# Nanobody design against D-dopachrome decarboxylase

Target, D-dopachrome decarboxylase from Branchiostoma: MPLAHIKTNLSPDQFSDDFMKETSQMIAELLEKEEWRVTVHVDAGQRMLRAGSFEPYIQFEIAAIKSFDDEADKEKYSKAFFDYLSEKLPVKYDRIVVIFHRLASEDVGIKGTLNSILVKK

Starting nanobody, numbered sequentially along the chain: EVQLVESGGGQVETGGSLRLSCQASGSVDSIRLMAWFRQRPGKEREFVATIAMSNGRTTYGSSVKGRFTISRDNAKSTVYLQMNSLKPEDTAVYYCYAQGKWSVSWGQGTQVTVSS

Modelled complex:
């Protein structure tokens, strides 16, 4: 269950419905998850100061169960997210931060219960 | 390094059209995204339109969507902004923008003035 959160000072107008759908598909493909498990949330137009500068900045946070246990995988994902964001949005590569959050299956509530309970036989 | 030169600005009546051009030179193979921004009198510079070099996907600001079209000529590293149904509110300096992996470049800007 990938949960993606884009926090940025870029204008909301940069984030079309097509961008949202493309981002959901990109995450699903990269993490080898079904797209219906992906959430994309954008907080645009935020006041953000990064390295003393108000220039364009993106803080991309992504939480998932089991996807972020391996450092080599995260390095691959980080490069993919940096390349994707800097190709689609007017933000420099050095003005992007990616944060991975490891979720425990027992800390995720879904369908009125826990993900850890649902995935057991 | 990438240099950008805008052209096509000028004065036009409300409801009229203009086409802006931006020619990139230098390290043009490094460009991943090109865009137009504008600065209206007394306002901060704002996003107008983007085009991704990899697949030609475009995005537009809400105030120009349906009236403006960004396009490109890959053979010459040129992007265009077709501006239709112009309004006095579109009066601004329009800036071309090119973004590579590690760098950005801005044009000097071209003035568009839409008279009542």
């Amino acid at each position: 269950m990938p949960l993606a959160h884009i926090k940025t000072n870029l204008s909301p107008d940069q984030f079309s419905d097509d961008f949202m759908k493309e981002t959901s598909q990109m995450i699903a493909e990269l993490l080898e998850k079904e797209e219906w498990r992906v959430t994309v949330h954008v907080d645009a137009g935020q006041r953000m100061l990064r390295a003393g500068s108000f220039e364009p900045y993106i803080q991309f946070e992504i939480a998932a169960i089991k996807s972020f246990d391996d450092e080599a995988d995260k390095e691959k994902y980080s490069k993919a997210f940096f390349d994707y964001l800097s190709e689609k949005l007017p933000v420099k590569y050095d003005r992007i931060v990616v944060i991975f959050h490891r979720l425990a299956s027992e800390d995720v509530g879904i369908k009125g219960t826990l993900n850890s309970i649902l995935v057991k036989k | 390094e990438v240099q950008l030169v805008e052209s096509g600005g000028g004065q036009v009546e409300t409801g009229g059209s203009l086409r802006l051009s931006c020619q990139a030179s230098g390290s043009v193979d490094s460009i991943r995204l090109m865009a137009w921004f504008r600065q209206r009198p007394g306002k901060e510079r704002e996003f107008v339109a983007t085009i991704a070099m990899s697949n030609g996907r475009t995005t537009y600001g809400s105030s120009v969507k349906g009236r403006f079209t960004i396009s490109r000529d890959n053979a010459k590293s040129t992007v265009y902004l077709q501006m239709n149904s112009l309004k006095p509110e579109d009066t601004a300096v329009y800036y071309c923008y090119a973004q590579g992996k590690w760098s950005v470049s801005w044009g000097q800007g071209t003035q568009v003035t839409v008279s009542s």

All structures and binding outcomes here were computed, not measured.

## The target loop at Pro90 and Lys92

The first trial put isoleucine in place of the nanobody's Tyr97, in CDR3, and the modelled interaction got much weaker. Tyrosine had rested against target Pro90, while the variant had no reliable pose. Aromatic rings stack well on proline, and a short, branched side chain probably could not supply that surface. The starting design remained the reference.

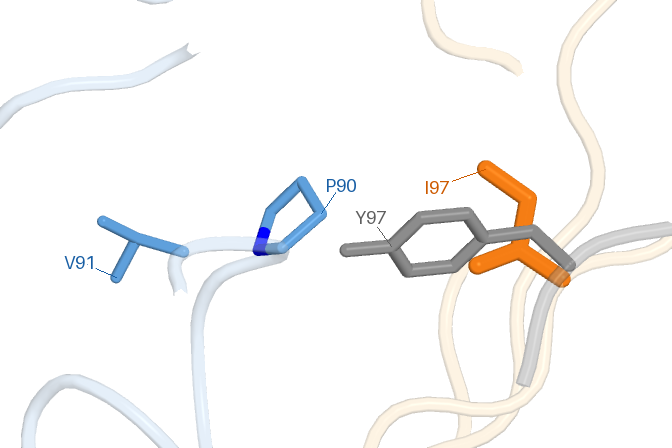
Isoleucine in place of Tyr97 by target Pro90 and Val91, with the old side chain gray, the new one orange and target residues blue. In every panel, a dashed line is a polar contact in that particular model; a bond that most other predictions lack is treated as absent in the text.

With aspartate in place of both Asn55 (CDR2) and Val104 (CDR3), the design was predicted to bind more tightly and became the reference. Asn55 had only grazed target Glu22 and Lys88, whereas Asp55 formed a salt bridge with Lys88 despite the like-charged Glu22 nearby. Asp104 kept valine's packing against target Lys92 and added a salt bridge, and binder Leu33 gained contact with target Pro90. Pairing acids with lysines plausibly helped, though neither change was isolated.

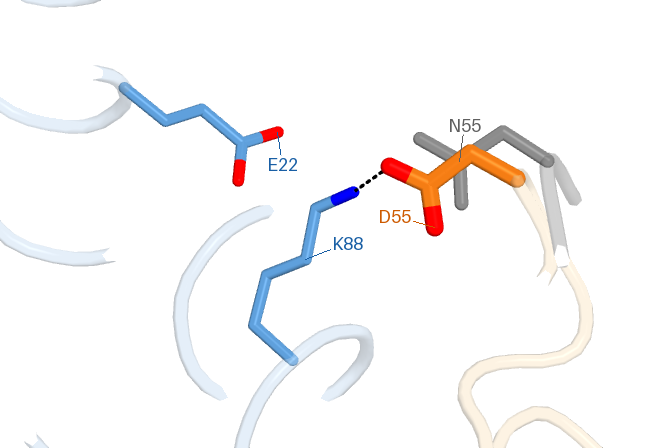
Aspartate in place of Asn55, with target Glu22 and Lys88.

Phenylalanine in place of Leu33 (CDR1), aspartate in place of Arg57 (CDR2) and glutamine in place of Lys101 (CDR3) together underperformed badly in silico, leaving no dependable pose. Leu33 had nestled against target Lys88, Leu89 and Pro90, Arg57 had paired with target Glu22, and Lys101 had lain along target Tyr93. Crowding by the ring or repulsion between Asp57 and Glu22 could each have contributed.

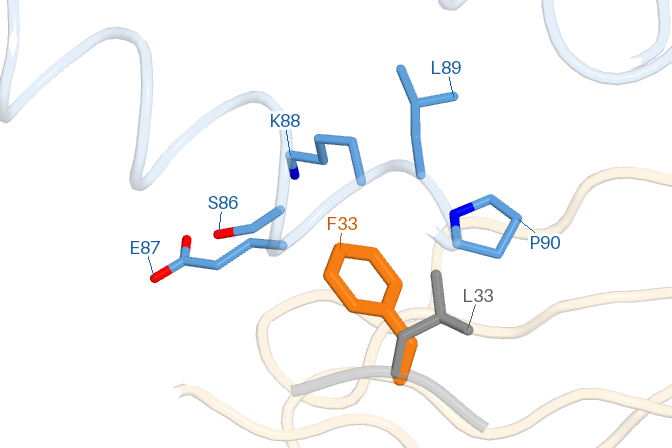
Phenylalanine in place of Leu33, laid onto the reference pose beside target Ser86 to Pro90.

Histidine in place of Asp104 made the modelled interaction weaker. It still touched target Lys92, but the salt bridge was gone. A bulkier, mostly neutral ring may have been a poorer neighbour for the lysine.

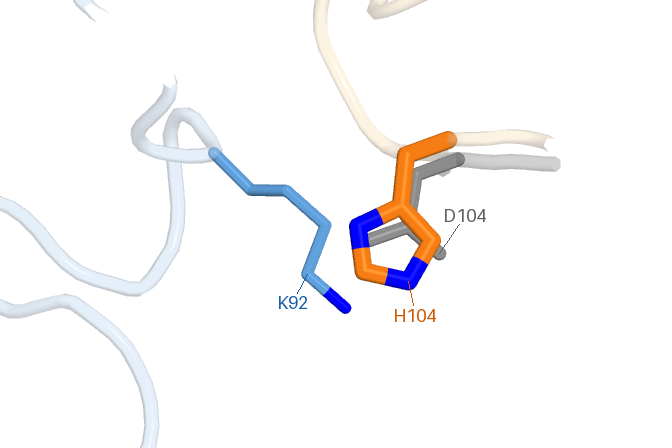
Histidine in place of Asp104, beside target Lys92.

## The target helices and the edge of CDR3

The next trial, isoleucine in place of Arg57 and glutamate in place of Asp104, was predicted to bind more weakly. Arginine's packing and salt bridge with target Glu22 gave way to glancing contact with Glu22 and Lys88. Glu104 still lay against target Lys92, but lacked the salt bridge and approached the like-charged target Glu55. Either loss could have mattered.

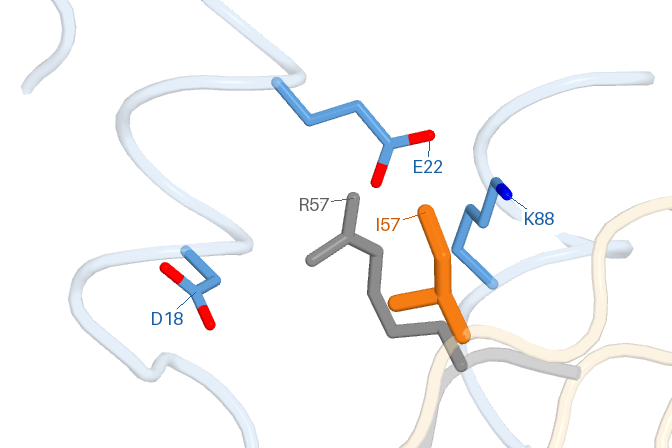
Isoleucine in place of Arg57, with target Asp18, Glu22 and Lys88.

In CDR1, asparagine in place of Arg32 and tyrosine in place of Leu33 greatly weakened the modelled interaction. Arg32 had made a salt bridge with target Asp83, a hydrogen bond with Ser86 and contact with Glu87. The variant could not be placed reliably. As with phenylalanine, a ring may have been too large for leucine's space, but the two changes were not separated.

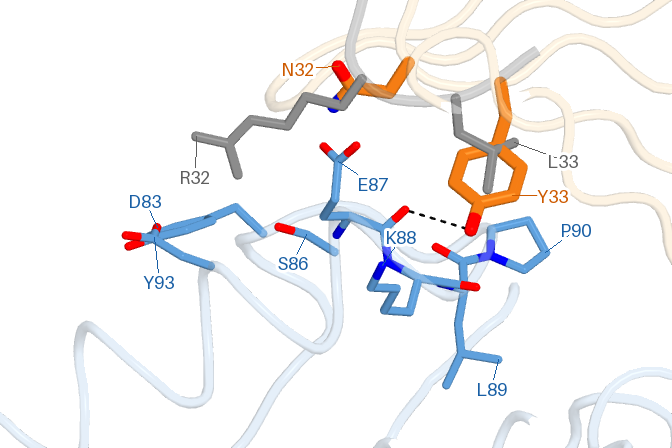
Asparagine in place of Arg32 and tyrosine in place of Leu33, near target Asp83, Ser86 to Pro90 and Tyr93.

Threonine in place of Gly100 (CDR3) and serine in place of Asp104 left predicted binding about the same, so the reference stood. Neither residue at 100 made steady contact with the target. Serine still touched target Lys92, without a salt bridge. That bridge therefore looked dispensable, and its loss alone may not have explained the histidine result.

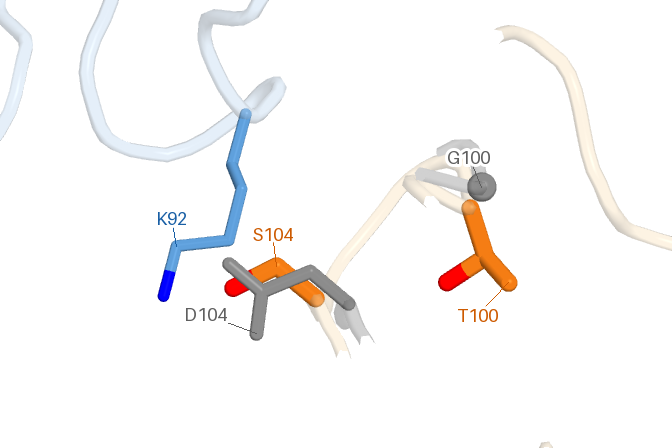
Threonine in place of Gly100 and serine in place of Asp104, with target Lys92.

Methionine in place of Arg57 outperformed the reference in silico and replaced it. Arginine had paired with target Glu22, but also held a positive charge near target Lys88. Methionine packed against both, and against target Asp18 and Phe19. Losing the repulsion and gaining contact apparently outweighed the lost salt bridge. Isoleucine was also neutral but had scarcely touched this patch, suggesting that reach and flexibility mattered.

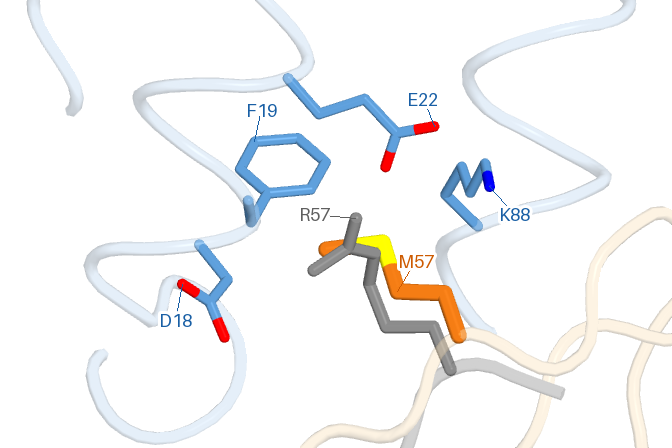
Methionine in place of Arg57, among target Asp18, Phe19, Glu22 and Lys88.

## Around target Pro90 and Gln14

Glutamate in place of Ser30 and tyrosine in place of Met34, both in CDR1, together with serine in place of Asp104, made little difference in silico and were not kept. Positions 30 and 34 had no steady target contact before or after. Asp104 only packed against target Lys92 in this reference, and serine did likewise. Binder Met57 lost touch with target Asp18 and Glu22 at no evident cost.

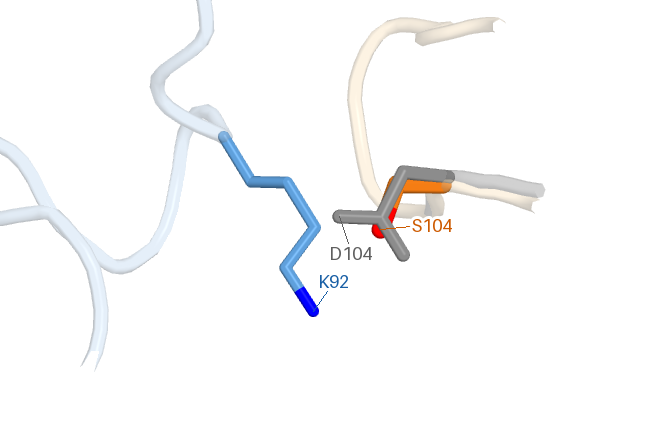
Serine in place of Asp104, beside target Lys92.

The modelled interaction got weaker with isoleucine in place of Leu33 and methionine in place of Tyr97. Ile33 kept leucine's contacts and added target Glu87, but Met97 only brushed target Pro90. Binder Phe37 also lost Pro90, and binder Gln99 lost its hydrogen bonds to the backbone of target Ser86 and Leu89. The fit around the proline seemed to have loosened, consistent with a role for the tyrosine ring.

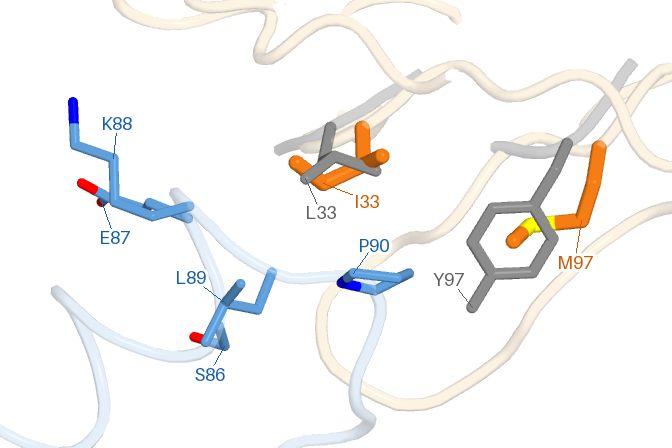
Isoleucine in place of Leu33 and methionine in place of Tyr97, with target Ser86 to Pro90.

A variant with glutamine in place of Thr59 (CDR2), leucine in place of Gln99 (CDR3) and tryptophan in place of Asp104 was predicted to bind far more weakly. No trustworthy pose emerged. Thr59 had touched target Gln14, and Asp104 target Lys92. Gln99 had hydrogen-bonded to the backbone of target Ser86, Leu89 and Val91, which leucine's side chain cannot do. That made it a likely cause, though not an isolated one.

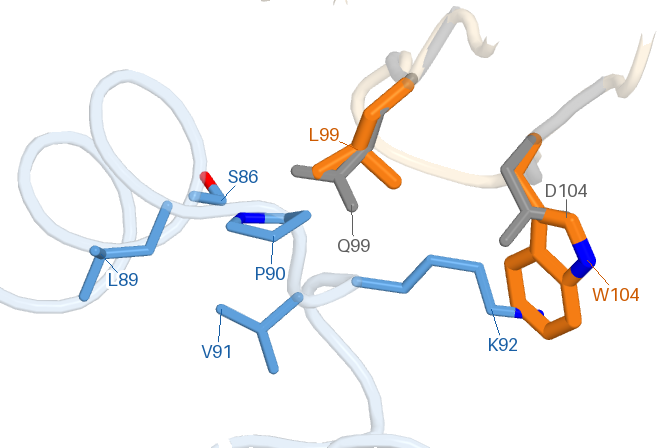
Leucine in place of Gln99 and tryptophan in place of Asp104, laid onto the reference pose by target Ser86 and Leu89 to Lys92.

Tyrosine in place of Met34, aspartate in place of Ser103 (CDR3) and glutamate in place of Asp104 performed about as well as the reference in silico and were not adopted. Position 34 stayed clear of the target, and 103 still only skimmed target Lys92. Glu104 kept contact with that lysine and again neared target Glu55. Its tolerance here hinted that Ile57 had caused the earlier decline.

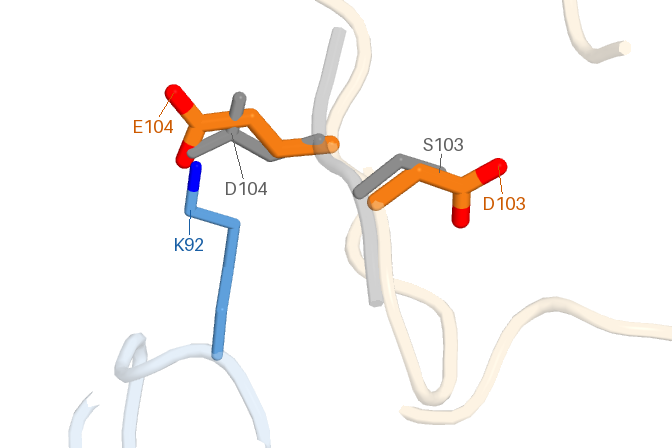
Aspartate in place of Ser103 and glutamate in place of Asp104, near target Lys92.

Methionine in place of Leu33 with lysine in place of Thr59 underperformed by a wide margin in silico. Met33 traded contact with target Lys88 for Glu87. Lys59 kept threonine's contact with target Gln14, added packing on Phe19, and hydrogen-bonded to Gln14 and the Lys88 backbone. These contacts did not explain so large a drop.

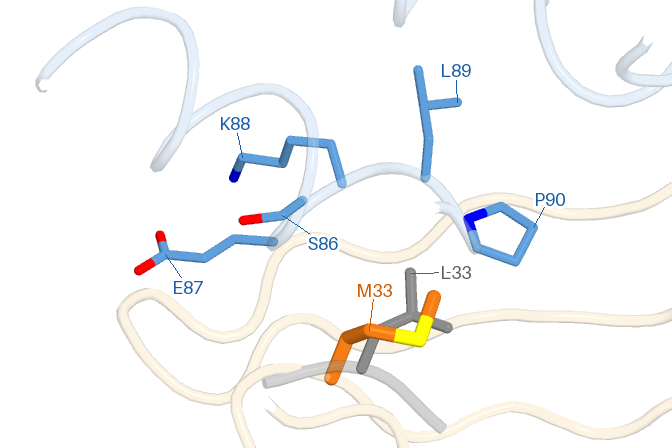
Methionine in place of Leu33, with target Ser86 to Pro90.

## From target Asp83 to Tyr93

With asparagine in place of Arg32, tyrosine in place of Met34 and threonine in place of Gly100, the modelled interaction got stronger, and all three changes entered the reference. Asn32 gave up the salt bridge with target Asp83, but hydrogen-bonded to the backbone of Ser86 and still touched Glu87. Positions 34 and 100 made no steady target contact, and binder Met57 lost target Glu22. The source of the gain was unclear, though the tolerance of Asn32 pointed to Tyr33 in the earlier CDR1 pair.

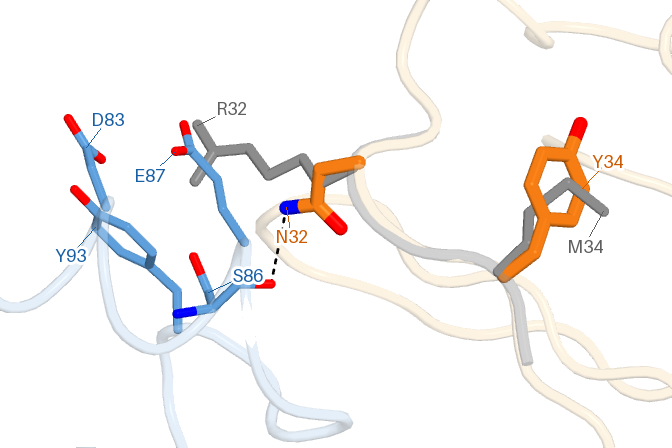
Asparagine in place of Arg32 and tyrosine in place of Met34, with target Asp83, Ser86, Glu87 and Tyr93.

Glutamate in place of Lys101 was predicted to bind much more weakly, with no reliable pose. Lysine had packed along target Tyr93 and shared a backbone hydrogen bond with it, while lying near the like-charged target Lys79. Reversing the charge might have seemed helpful, but lysine's long chain may have fitted the ring better, and target Asp83 may have repelled an acid.

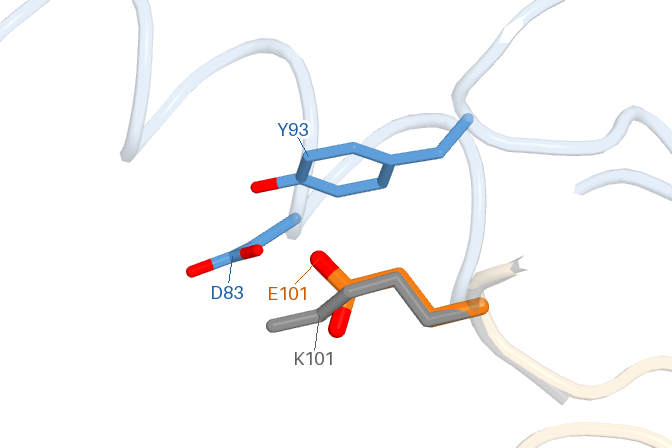
Glutamate in place of Lys101, laid onto the reference pose near target Asp83 and Tyr93.

Asparagine in place of Thr50 (CDR2), arginine in place of Asp55 and asparagine in place of Ser103 made the modelled interaction far weaker. Positions 50 and 103 touched the target only lightly before and after. Arg55 paired with target Glu22 where aspartate had paired with Lys88, and binder Asp104 lost the bridge to target Lys92 that it had in this reference. Lys88 appeared the more useful partner for position 55, although that change was not tested alone.

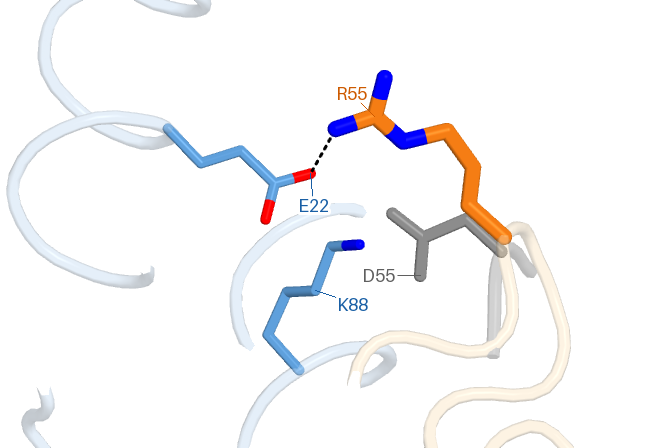
Arginine in place of Asp55, with target Glu22 and Lys88.

Valine in place of Thr50 and tyrosine in place of Gln99 underperformed heavily in silico, and the complex could not be modelled with confidence. Thr50 had only brushed target Gln14 and Pro90, so losing Gln99 was the likelier cause. Like leucine, tyrosine lacks the amide that suited the target's backbone there.

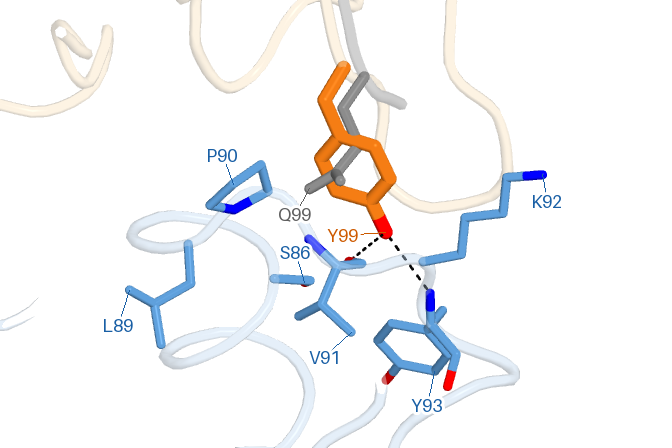
Tyrosine in place of Gln99, laid onto the reference pose by target Ser86 and Leu89 to Tyr93.

## What the target wants from a binder

The best design carried Asn32, Tyr34, Asp55, Met57, Thr100 and Asp104, and was predicted to bind far more tightly than the start.

Final sequence: EVQLVESGGGQVETGGSLRLSCQASGSVDSINLYAWFRQRPGKEREFVATIAMSDGMTTYGSSVKGRFTISRDNAKSTVYLQMNSLKPEDTAVYYCYAQTKWSDSWGQGTQVTVSS

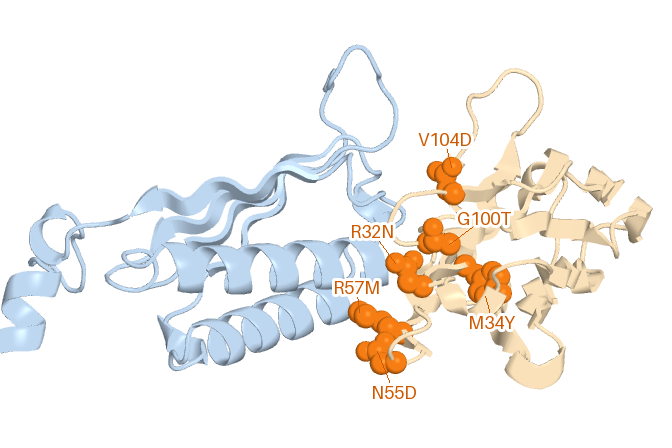
The final complex, with the target pale blue, the nanobody pale orange and side chains that differ from the start as orange spheres.

The predictions favored a close fit around target Pro90, made by binder Leu33, Phe37 and the ring of Tyr97, with the amide of Gln99 bonding to the nearby target backbone. They also favored Lys101 against target Tyr93, which binder Trp102 touched too. Binder Phe47, Thr59 and Ser62 covered target Asp13 and Gln14, though only Thr59 was varied.

Near target Lys88, the predictions favored an acid at binder position 55 and a long, flexible, neutral side chain at 57 that reached target Phe19. Position 32 accepted a small hydrogen-bonding residue. Position 104, beside target Lys92, suited aspartate and tolerated serine or glutamate.

They disfavored glutamate at 101, histidine at 104 and a nonaromatic residue at 97. Every variant replacing Leu33 or Gln99, or placing a positive charge at 55 or 59, also underperformed in silico, although each carried other changes.